Design review of a nanobody against a DUF2835 protein

The target was a DUF2835 domain-containing protein from Verrucomicrobiota, and the sequence used may cover only one domain of it.

Target sequence: MPDLILELHLTPDQMLGYYRGAVRTIVARATNGQTVQFPASVLQRHVTADGVHGRFRMEFDASHKFVRLEQLPG

Starting nanobody (VHH): QVQLVESGGGSVQAGGSLRLSCAASGQISSLIVVGWFRQAPGKEREGVAALIPSNGITYYADSVKGRFTVSLDNAKNTVYLQMNSLKPEDTALYYCAARGGTIVFILNPNEYSYWGQGTQVTVSA

Structure prediction before any mutation:
């Protein structure tokens, strides 16, 4: 499975907001059109005061399992 | 610039059924999520159900789980809310809403960008 590229623009409230009974799974569309769902904790190391913004590479192993999310330059 | 138009509201006795429709002006498959919300007099707008068009996964508020079903007809570019076993507490103005970008809280109305005008559902005892 090839790496996927995500353009993410999430507010601080989306990343840090507490919401009783809410589903906290990120649903996003990669640049190749594929929709991906992943837990918000995957973005925790990328959160800033302005939330999460930028281009990210989602990497998978040979068994097509999630490995990591890496922020890309520019 | 997605336009959403709800229809199918009306009056029904408790225990009855209604099916709401939400017709979209653009391809629903290009949206990340389509959701149904409702607002009763004196209450906050609340999430009812939602559907992810790309994979068909659905979400429901606890208050409607088992009674309501959200579905998509791609050929008609329409999302439906089948409401069964209706109760007086289900009386509300029902809205269809959608978002094209990344979403985190699937049933939170504040995350949705496009809204229909609403259709009234009234359930009498």
């Amino acid at each position: 499975m090839p790496d996927l590229i995500l353009e993410l623009h999430l507010t601080p409230d989306q990343m840090l907001g507490y919401y009783r009974g809410a589903v906290r799974t990120i649903v996003a569309r990669a640049t190749n059109g594929q929709t991906v769902q992943f837990p918000a904790s995957v973005l925790q190391r990328h959160v800033t005061a302005d939330g999460v913004h930028g281009r990210f590479r989602m990497e998978f192993d040979a068994s097509h399992k999630f490995v990591r999310l890496e922020q890309l330059p520019g | 610039q997605v336009q959403l138009v709800e229809s199918g509201g009306g009056s029904v006795q408790a225990g009855g059924s209604l099916r709401l429709s939400c017709a979209a002006s653009g391809q629903i498959s290009s949206l990340i999520v389509v959701g149904w919300f409702r607002q009763a007099p004196g209450k906050e707008r609340e999430g009812v159900a939602a559907l992810i068009p790309s994979n068909g996964i659905t979400y429901y508020a606890d208050s409607v789980k088992g009674r309501f079903t959200v579905s998509l007809d791609n050929a008609k570019n329409t999302v439906y809310l089948q409401m069964n076993s209706l109760k007086p507490e289900d009386t509300a103005l029902y809205y269809c809403a959608a978002r094209g970008g990344t979403i985190v809280f699937i049933l939170n109305p504040n995350e949705y960008s496009y809204w229909g005008q609403g259709t009234q559902v009234t359930v009498s005892a």

The site on the target combined strand residues (L10, T25 to R29, T35 and Q37), a helical patch (D13 to M15) and a loop running from G17 to R24. All structures and binding effects described here were computed, and none was measured. Numbering is sequential along each chain, with no antibody scheme applied. Residues belong to the nanobody unless marked as the target's. Each design was compared with the parent, meaning the best design up to that point.

The first design carried Y59→L in CDR2, where the tyrosine lay against target V23 and hydrogen-bonded to target Q37. The substitution was predicted to diminish binding, and it was dropped. No reliable complex emerged. Leucine is shorter and has no hydroxyl, so it probably could not replace the link to the glutamine.

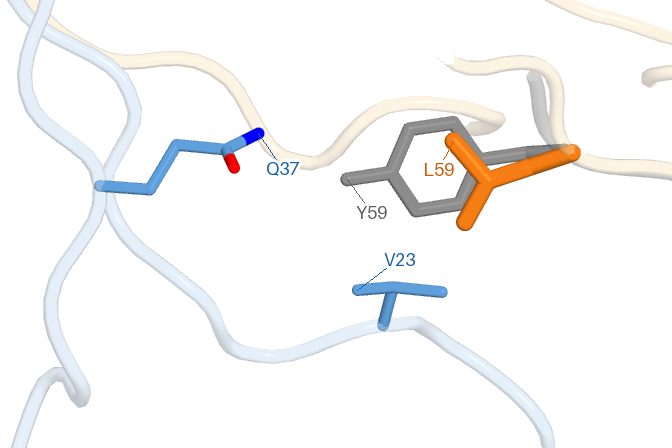
Y59→L is overlaid on the parent's pose near target V23 and Q37, with the old side chain gray, the new one orange and target residues blue. The close-ups each come from a single predicted structure, whose polar contacts are dashed; the description keeps to bonds found in a majority of the models.

S29→W + I103→K altered CDR1 and CDR3 together. S29 made a backbone hydrogen bond to target R29, while I103 both packed against target V27 and paired with its backbone. The pair was expected to reduce affinity and was not kept. The binding mode was uncertain. A charge beside a hydrophobic valine could be costly, though the tryptophan may also have contributed.

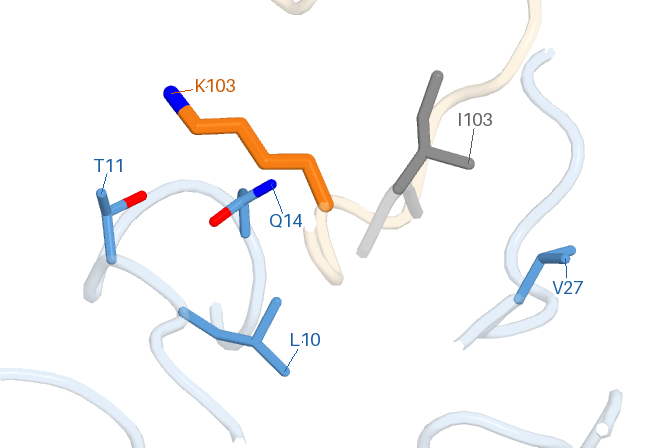
I103→K is overlaid on the parent's pose with target L10, T11, Q14 and V27.

L31→R replaced another CDR1 residue with a backbone hydrogen bond to target R29. The predicted effect was negative, so leucine stayed. The model could not place this variant with confidence. Arginine could in principle keep the backbone bond, but its charge may have been unwelcome near the target's own arginine.

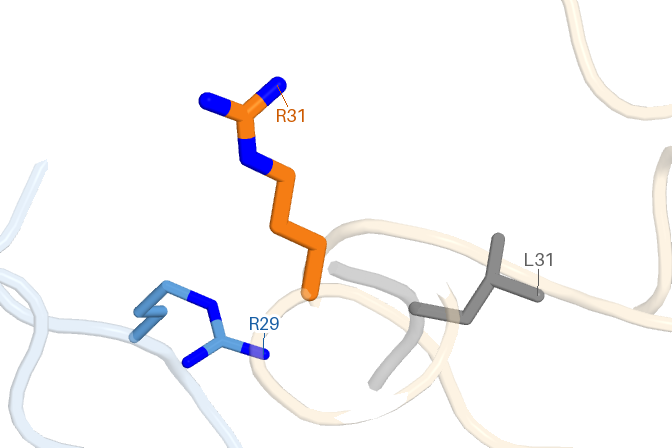
L31→R is overlaid on the parent's pose beside target R29.

T102→V changed a CDR3 residue that rested on target L10 and A28. It was predicted to strengthen binding greatly and became the parent. Valine kept both contacts. Further along the loop, V104 gained packing on target I26 and F105 on target Y18, while a backbone hydrogen bond from L107 to target Y19 appeared and the bond from N108 to that tyrosine disappeared. Valine has nearly the shape of threonine, with a methyl in place of the hydroxyl. It likely spared the cost of burying a polar group against nonpolar side chains and let the loop seat better.

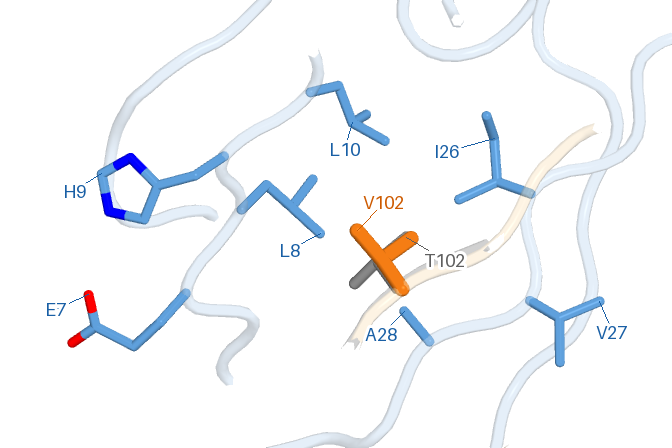
T102→V is shown among target residues including L8, L10, I26, V27 and A28.

G100→D + S113→D introduced two acidic side chains at CDR3 positions with no stable target contact. This design was expected to enhance affinity, and both substitutions were carried forward. Neither aspartate contacted the target steadily, but V102 gained a backbone hydrogen bond to target Q14. The pair may have favored a useful loop shape or complemented the site's arginines from a distance. Their separate contributions were unknown.

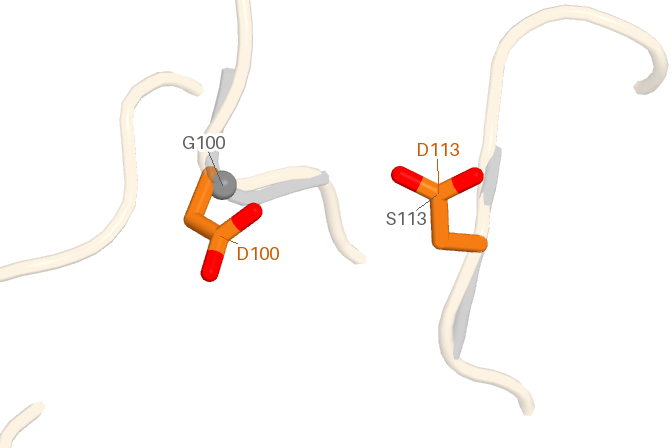
G100→D + S113→D is shown with no target residue near enough to draw.

In I32→L + N108→D, the original isoleucine covered target V27, A28 and R29, and the asparagine leaned on target Y19. Binding was predicted to weaken sharply, and the parent stood. No dependable pose was found. Leucine's different branching may have fitted the strand poorly, or aspartate may have put a charge too close to the aromatic ring.

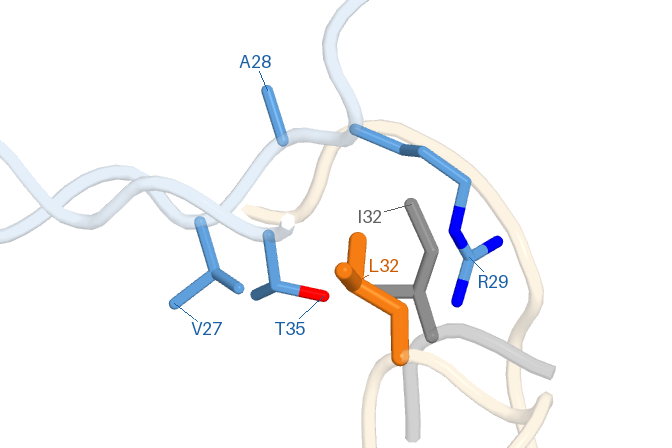
I32→L is shown with target V27, A28, R29 and T35.

Y59→Q + V104→T replaced the tyrosine bonded to target Q37 and a valine packed against target Q14, R24 and I26. The predicted effect was strongly negative, and neither was retained. Q59 only grazed target G21, A22 and V23, with no bond to target Q37. T104 still packed on target Q14 and I26 and formed hydrogen bonds to the backbone of target Q14 and T25, while G47 gained a backbone bond to target Y19. These polar contacts apparently did not make up for losing the tyrosine, a nonpolar methyl, or both.

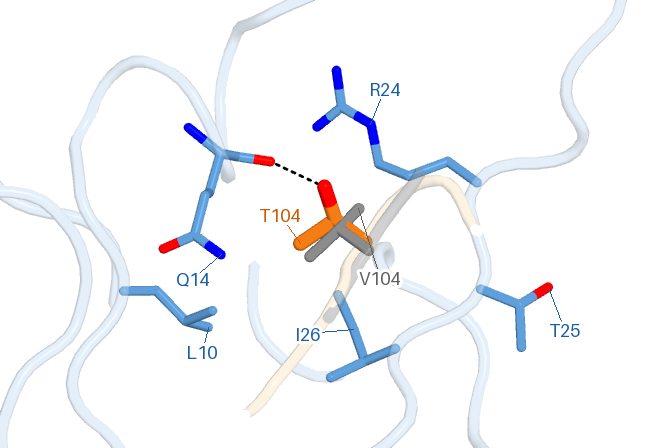
V104→T is shown with target L10, Q14, R24, T25 and I26.

S30→E put an acid at a CDR1 position that only brushed target R29. Predicted binding was essentially unchanged, and serine was kept. E30 made a backbone hydrogen bond to that arginine but no salt bridge, and S54 lost its hydrogen bond to target T35. The two changes may have offset each other.

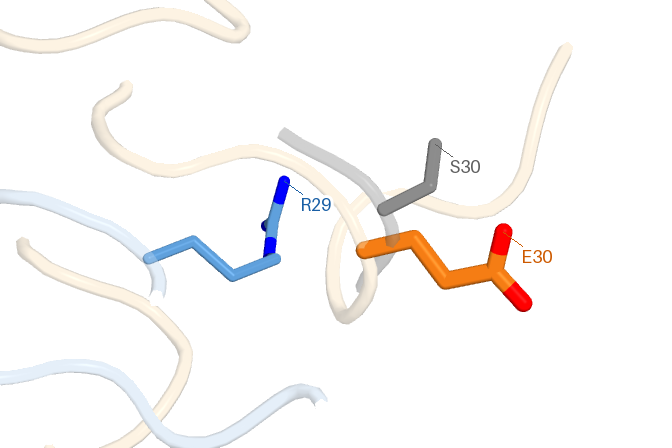
S30→E is shown beside target R29.

R99→L removed a CDR3 arginine that had only marginal contact with target Q14. It was expected to reduce affinity substantially and was discarded. Leucine had no stable target contact. Hydrogen bonds from S54 to target T35 and from V102 to target Q14 were lost, while I32 and S54 gained packing on target T35 and F105 on target Q14. These shifts did not clearly explain so large an effect, which may have arisen from how the loop was supported.

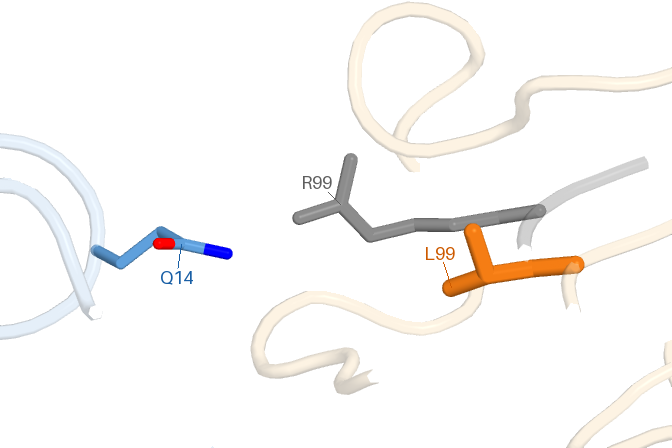
R99→L is shown near target Q14.

F105→Y + L107→F changed the part of CDR3 facing the target's loop. F105 nestled among target G17, Y18, Y19, A22 and R24, and L107 made a backbone hydrogen bond to target Y19. The design was predicted to diminish binding markedly and was set aside. Its docking was uncertain. A snug site might have had no room for the added hydroxyl, or the new ring at 107 might have displaced the backbone.

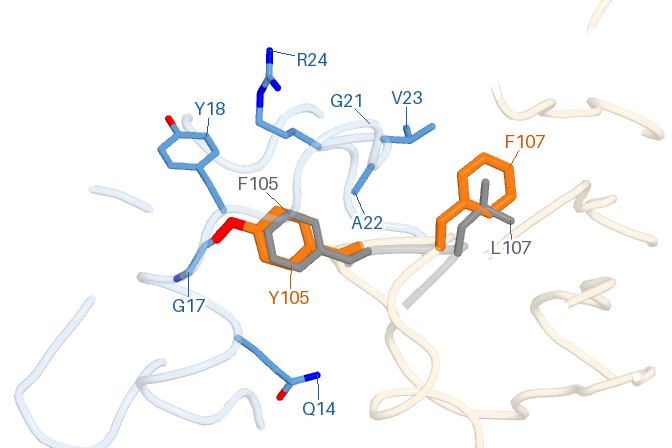
F105→Y + L107→F is shown with target residues including G17, Y18, A22 and R24.

T58→P + I106→F combined a CDR2 position without steady target contact and a CDR3 position that lightly touched target V27. A large reduction in affinity was expected, leaving the parent in place. No convincing complex was modelled. Proline could have distorted the backbone next to Y59, and phenylalanine could have crowded the interface.

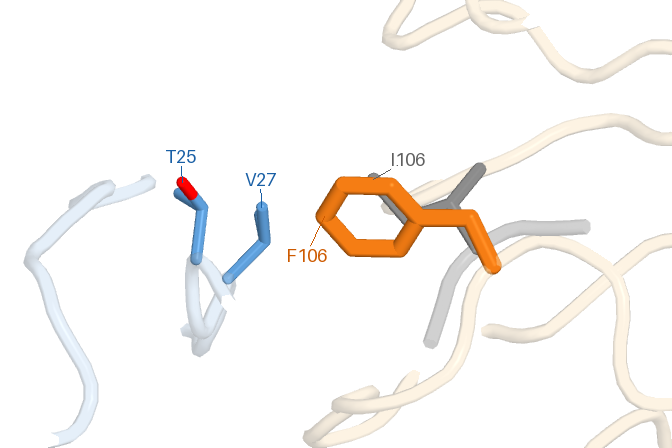
I106→F is shown with target T25 and V27.

F105→S + L107→I returned to the phenylalanine held in the target's loop and the leucine bonded to target Y19. Here the predicted effect was heavily negative, and the design was dropped. It had no well-defined pose. Serine would give up most of the ring's packing surface, a plausible cause, although the branching of I107 could also have strained the loop.

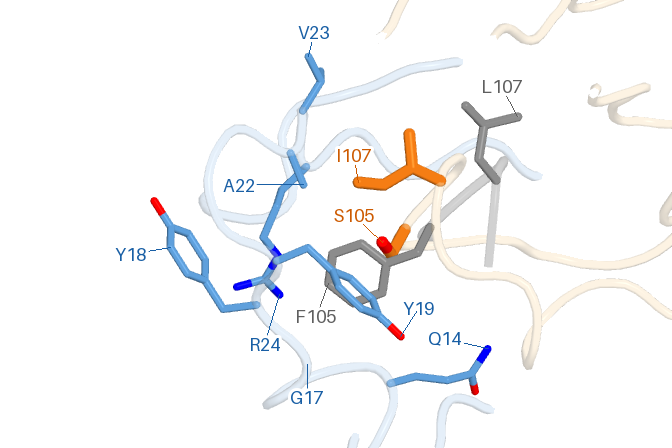
F105→S + L107→I is shown with target residues including G17, Y18, Y19, A22 and R24.

S29→R changed a serine that, in this parent, no longer contacted the target steadily. The predicted effect was neutral, and the substitution was not adopted. Arginine made no lasting contact either, suggesting that the side chain pointed into solvent.

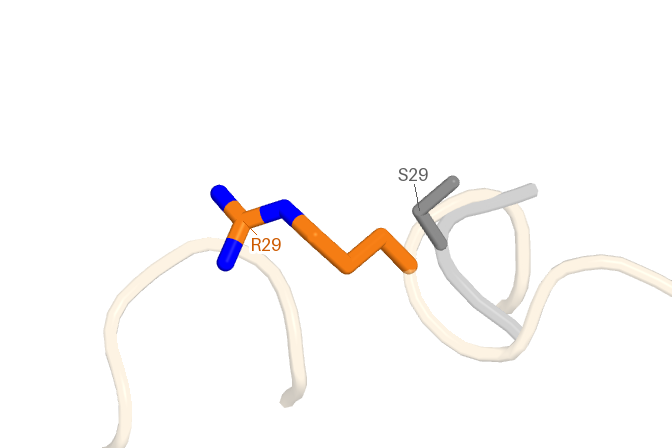
S29→R is shown with no target residue close enough to draw.

V104→I + E111→S altered two neighbors of target Q14. V104 packed against it and against target R24 and I26, while E111 both touched it and hydrogen-bonded to it. The pair was predicted to weaken binding severely and was rejected. I104 packed on target M15 and I26, and S111 made no stable contact. Packing appeared between I52 and target Q37, Y59 and target V23, and V102 and target L8. However, framework E46 lost a salt bridge to target R20, V102 its bond to target Q14, and F105 its contact with target Y18. The extra bulk, the missing glutamate or both probably shifted the nanobody on the site.

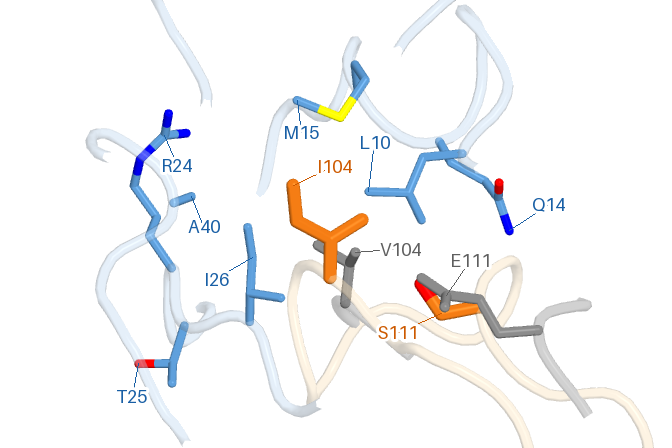
V104→I + E111→S is shown with target residues including Q14, M15, R24 and I26.

I52→V + R99→V shortened a CDR2 isoleucine that packed on target V27 and replaced the arginine that skimmed target Q14. This design was predicted to boost binding and became the parent. V52 kept its contact, while V99 had no steady one. V33 now packed on target V27, and I32 and S54 on target T35. F105 lost contact with target G17, and the same two hydrogen bonds disappeared as with R99→L, so their loss alone could not explain that earlier result. A shorter residue at 52 may have let the strand sit closer, or valine may have supported CDR3 better than leucine did. Neither substitution was tested alone.

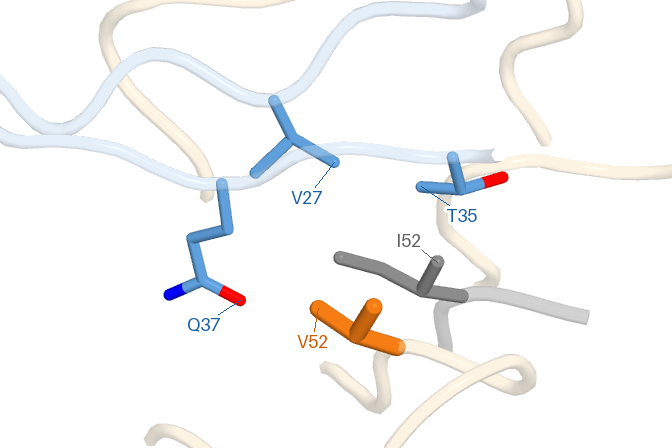
I52→V is shown with target V27, T35 and Q37.

S54→R + I103→Y enlarged a serine lying against target T35 and the isoleucine that packed and paired with target V27. Affinity was expected to fall steeply, so neither was carried forward. The pose was unreliable, and either bulky side chain could have obstructed close approach to the strands.

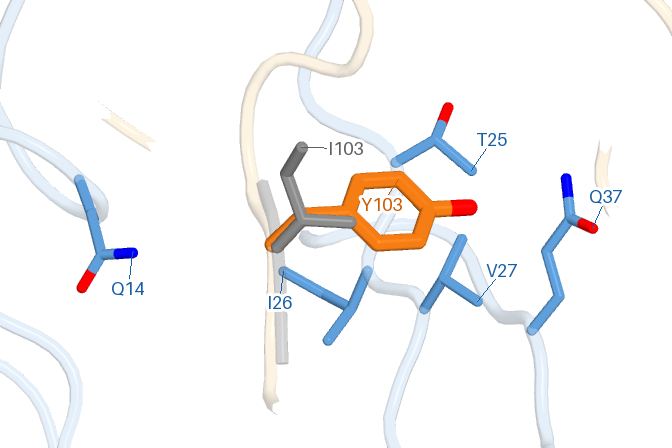
I103→Y is overlaid on the parent's pose with target Q14, T25, I26, V27 and Q37.

I103→M + I106→L exchanged two isoleucines that both packed on target V27, the first also pairing with its backbone. The design was predicted to weaken binding considerably and was not kept. No trustworthy complex resulted. Both replacements were hydrophobic but lacked isoleucine's beta branch, which favors an extended backbone, so shape probably mattered at one or both positions.

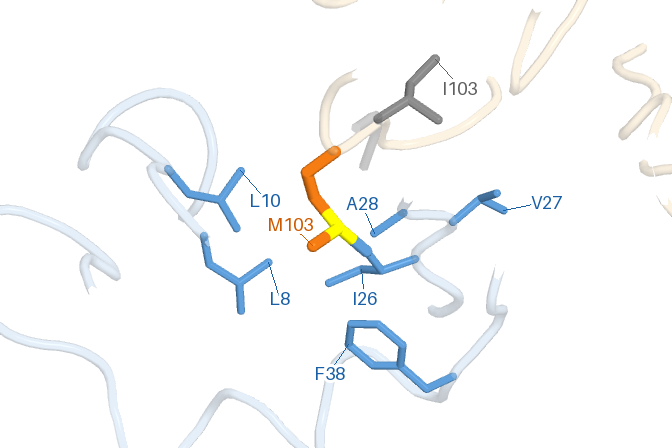
I103→M is shown with target residues including L10, I26, V27 and A28.

The best design overall carried I52→V + R99→V + G100→D + T102→V + S113→D. It had a confidently modelled interface and was predicted to bind far more strongly than the starting nanobody.

Final sequence: QVQLVESGGGSVQAGGSLRLSCAASGQISSLIVVGWFRQAPGKEREGVAALVPSNGITYYADSVKGRFTVSLDNAKNTVYLQMNSLKPEDTALYYCAAVDGVIVFILNPNEYDYWGQGTQVTVSA

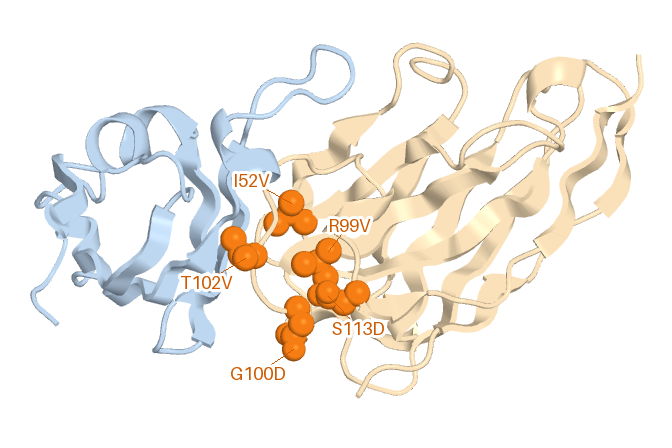
The final complex is shown with the target pale blue, the nanobody pale orange and the substituted side chains as orange spheres.

The predictions favored a binder that laid CDR3 along the target's strand, with G101, I103 and V104 pairing backbone to backbone with target R29, V27 and T25. They favored compact, beta-branched hydrophobic side chains there. The clearest case was valine at 102 against target L10 and A28, and the best design also had V104 on target I26 and had I32, V33, V52, I103 and I106 surrounding target V27. Against the target's loop, it kept phenylalanine at 105 and the L107 backbone bond to target Y19. Its polar anchors included Y59 and N55 to target Q37, E111 to target Q14, and E46 to target R20.

The predictions argued against leucine at 59 or 99 and arginine at 31, while single substitutions at 29 and 30 made little difference. They also disfavored every design that changed I32 or any residue from 103 to 108, even conservatively. Those substitutions all came in pairs, so the caution applied more firmly to that surface as a whole than to any one position.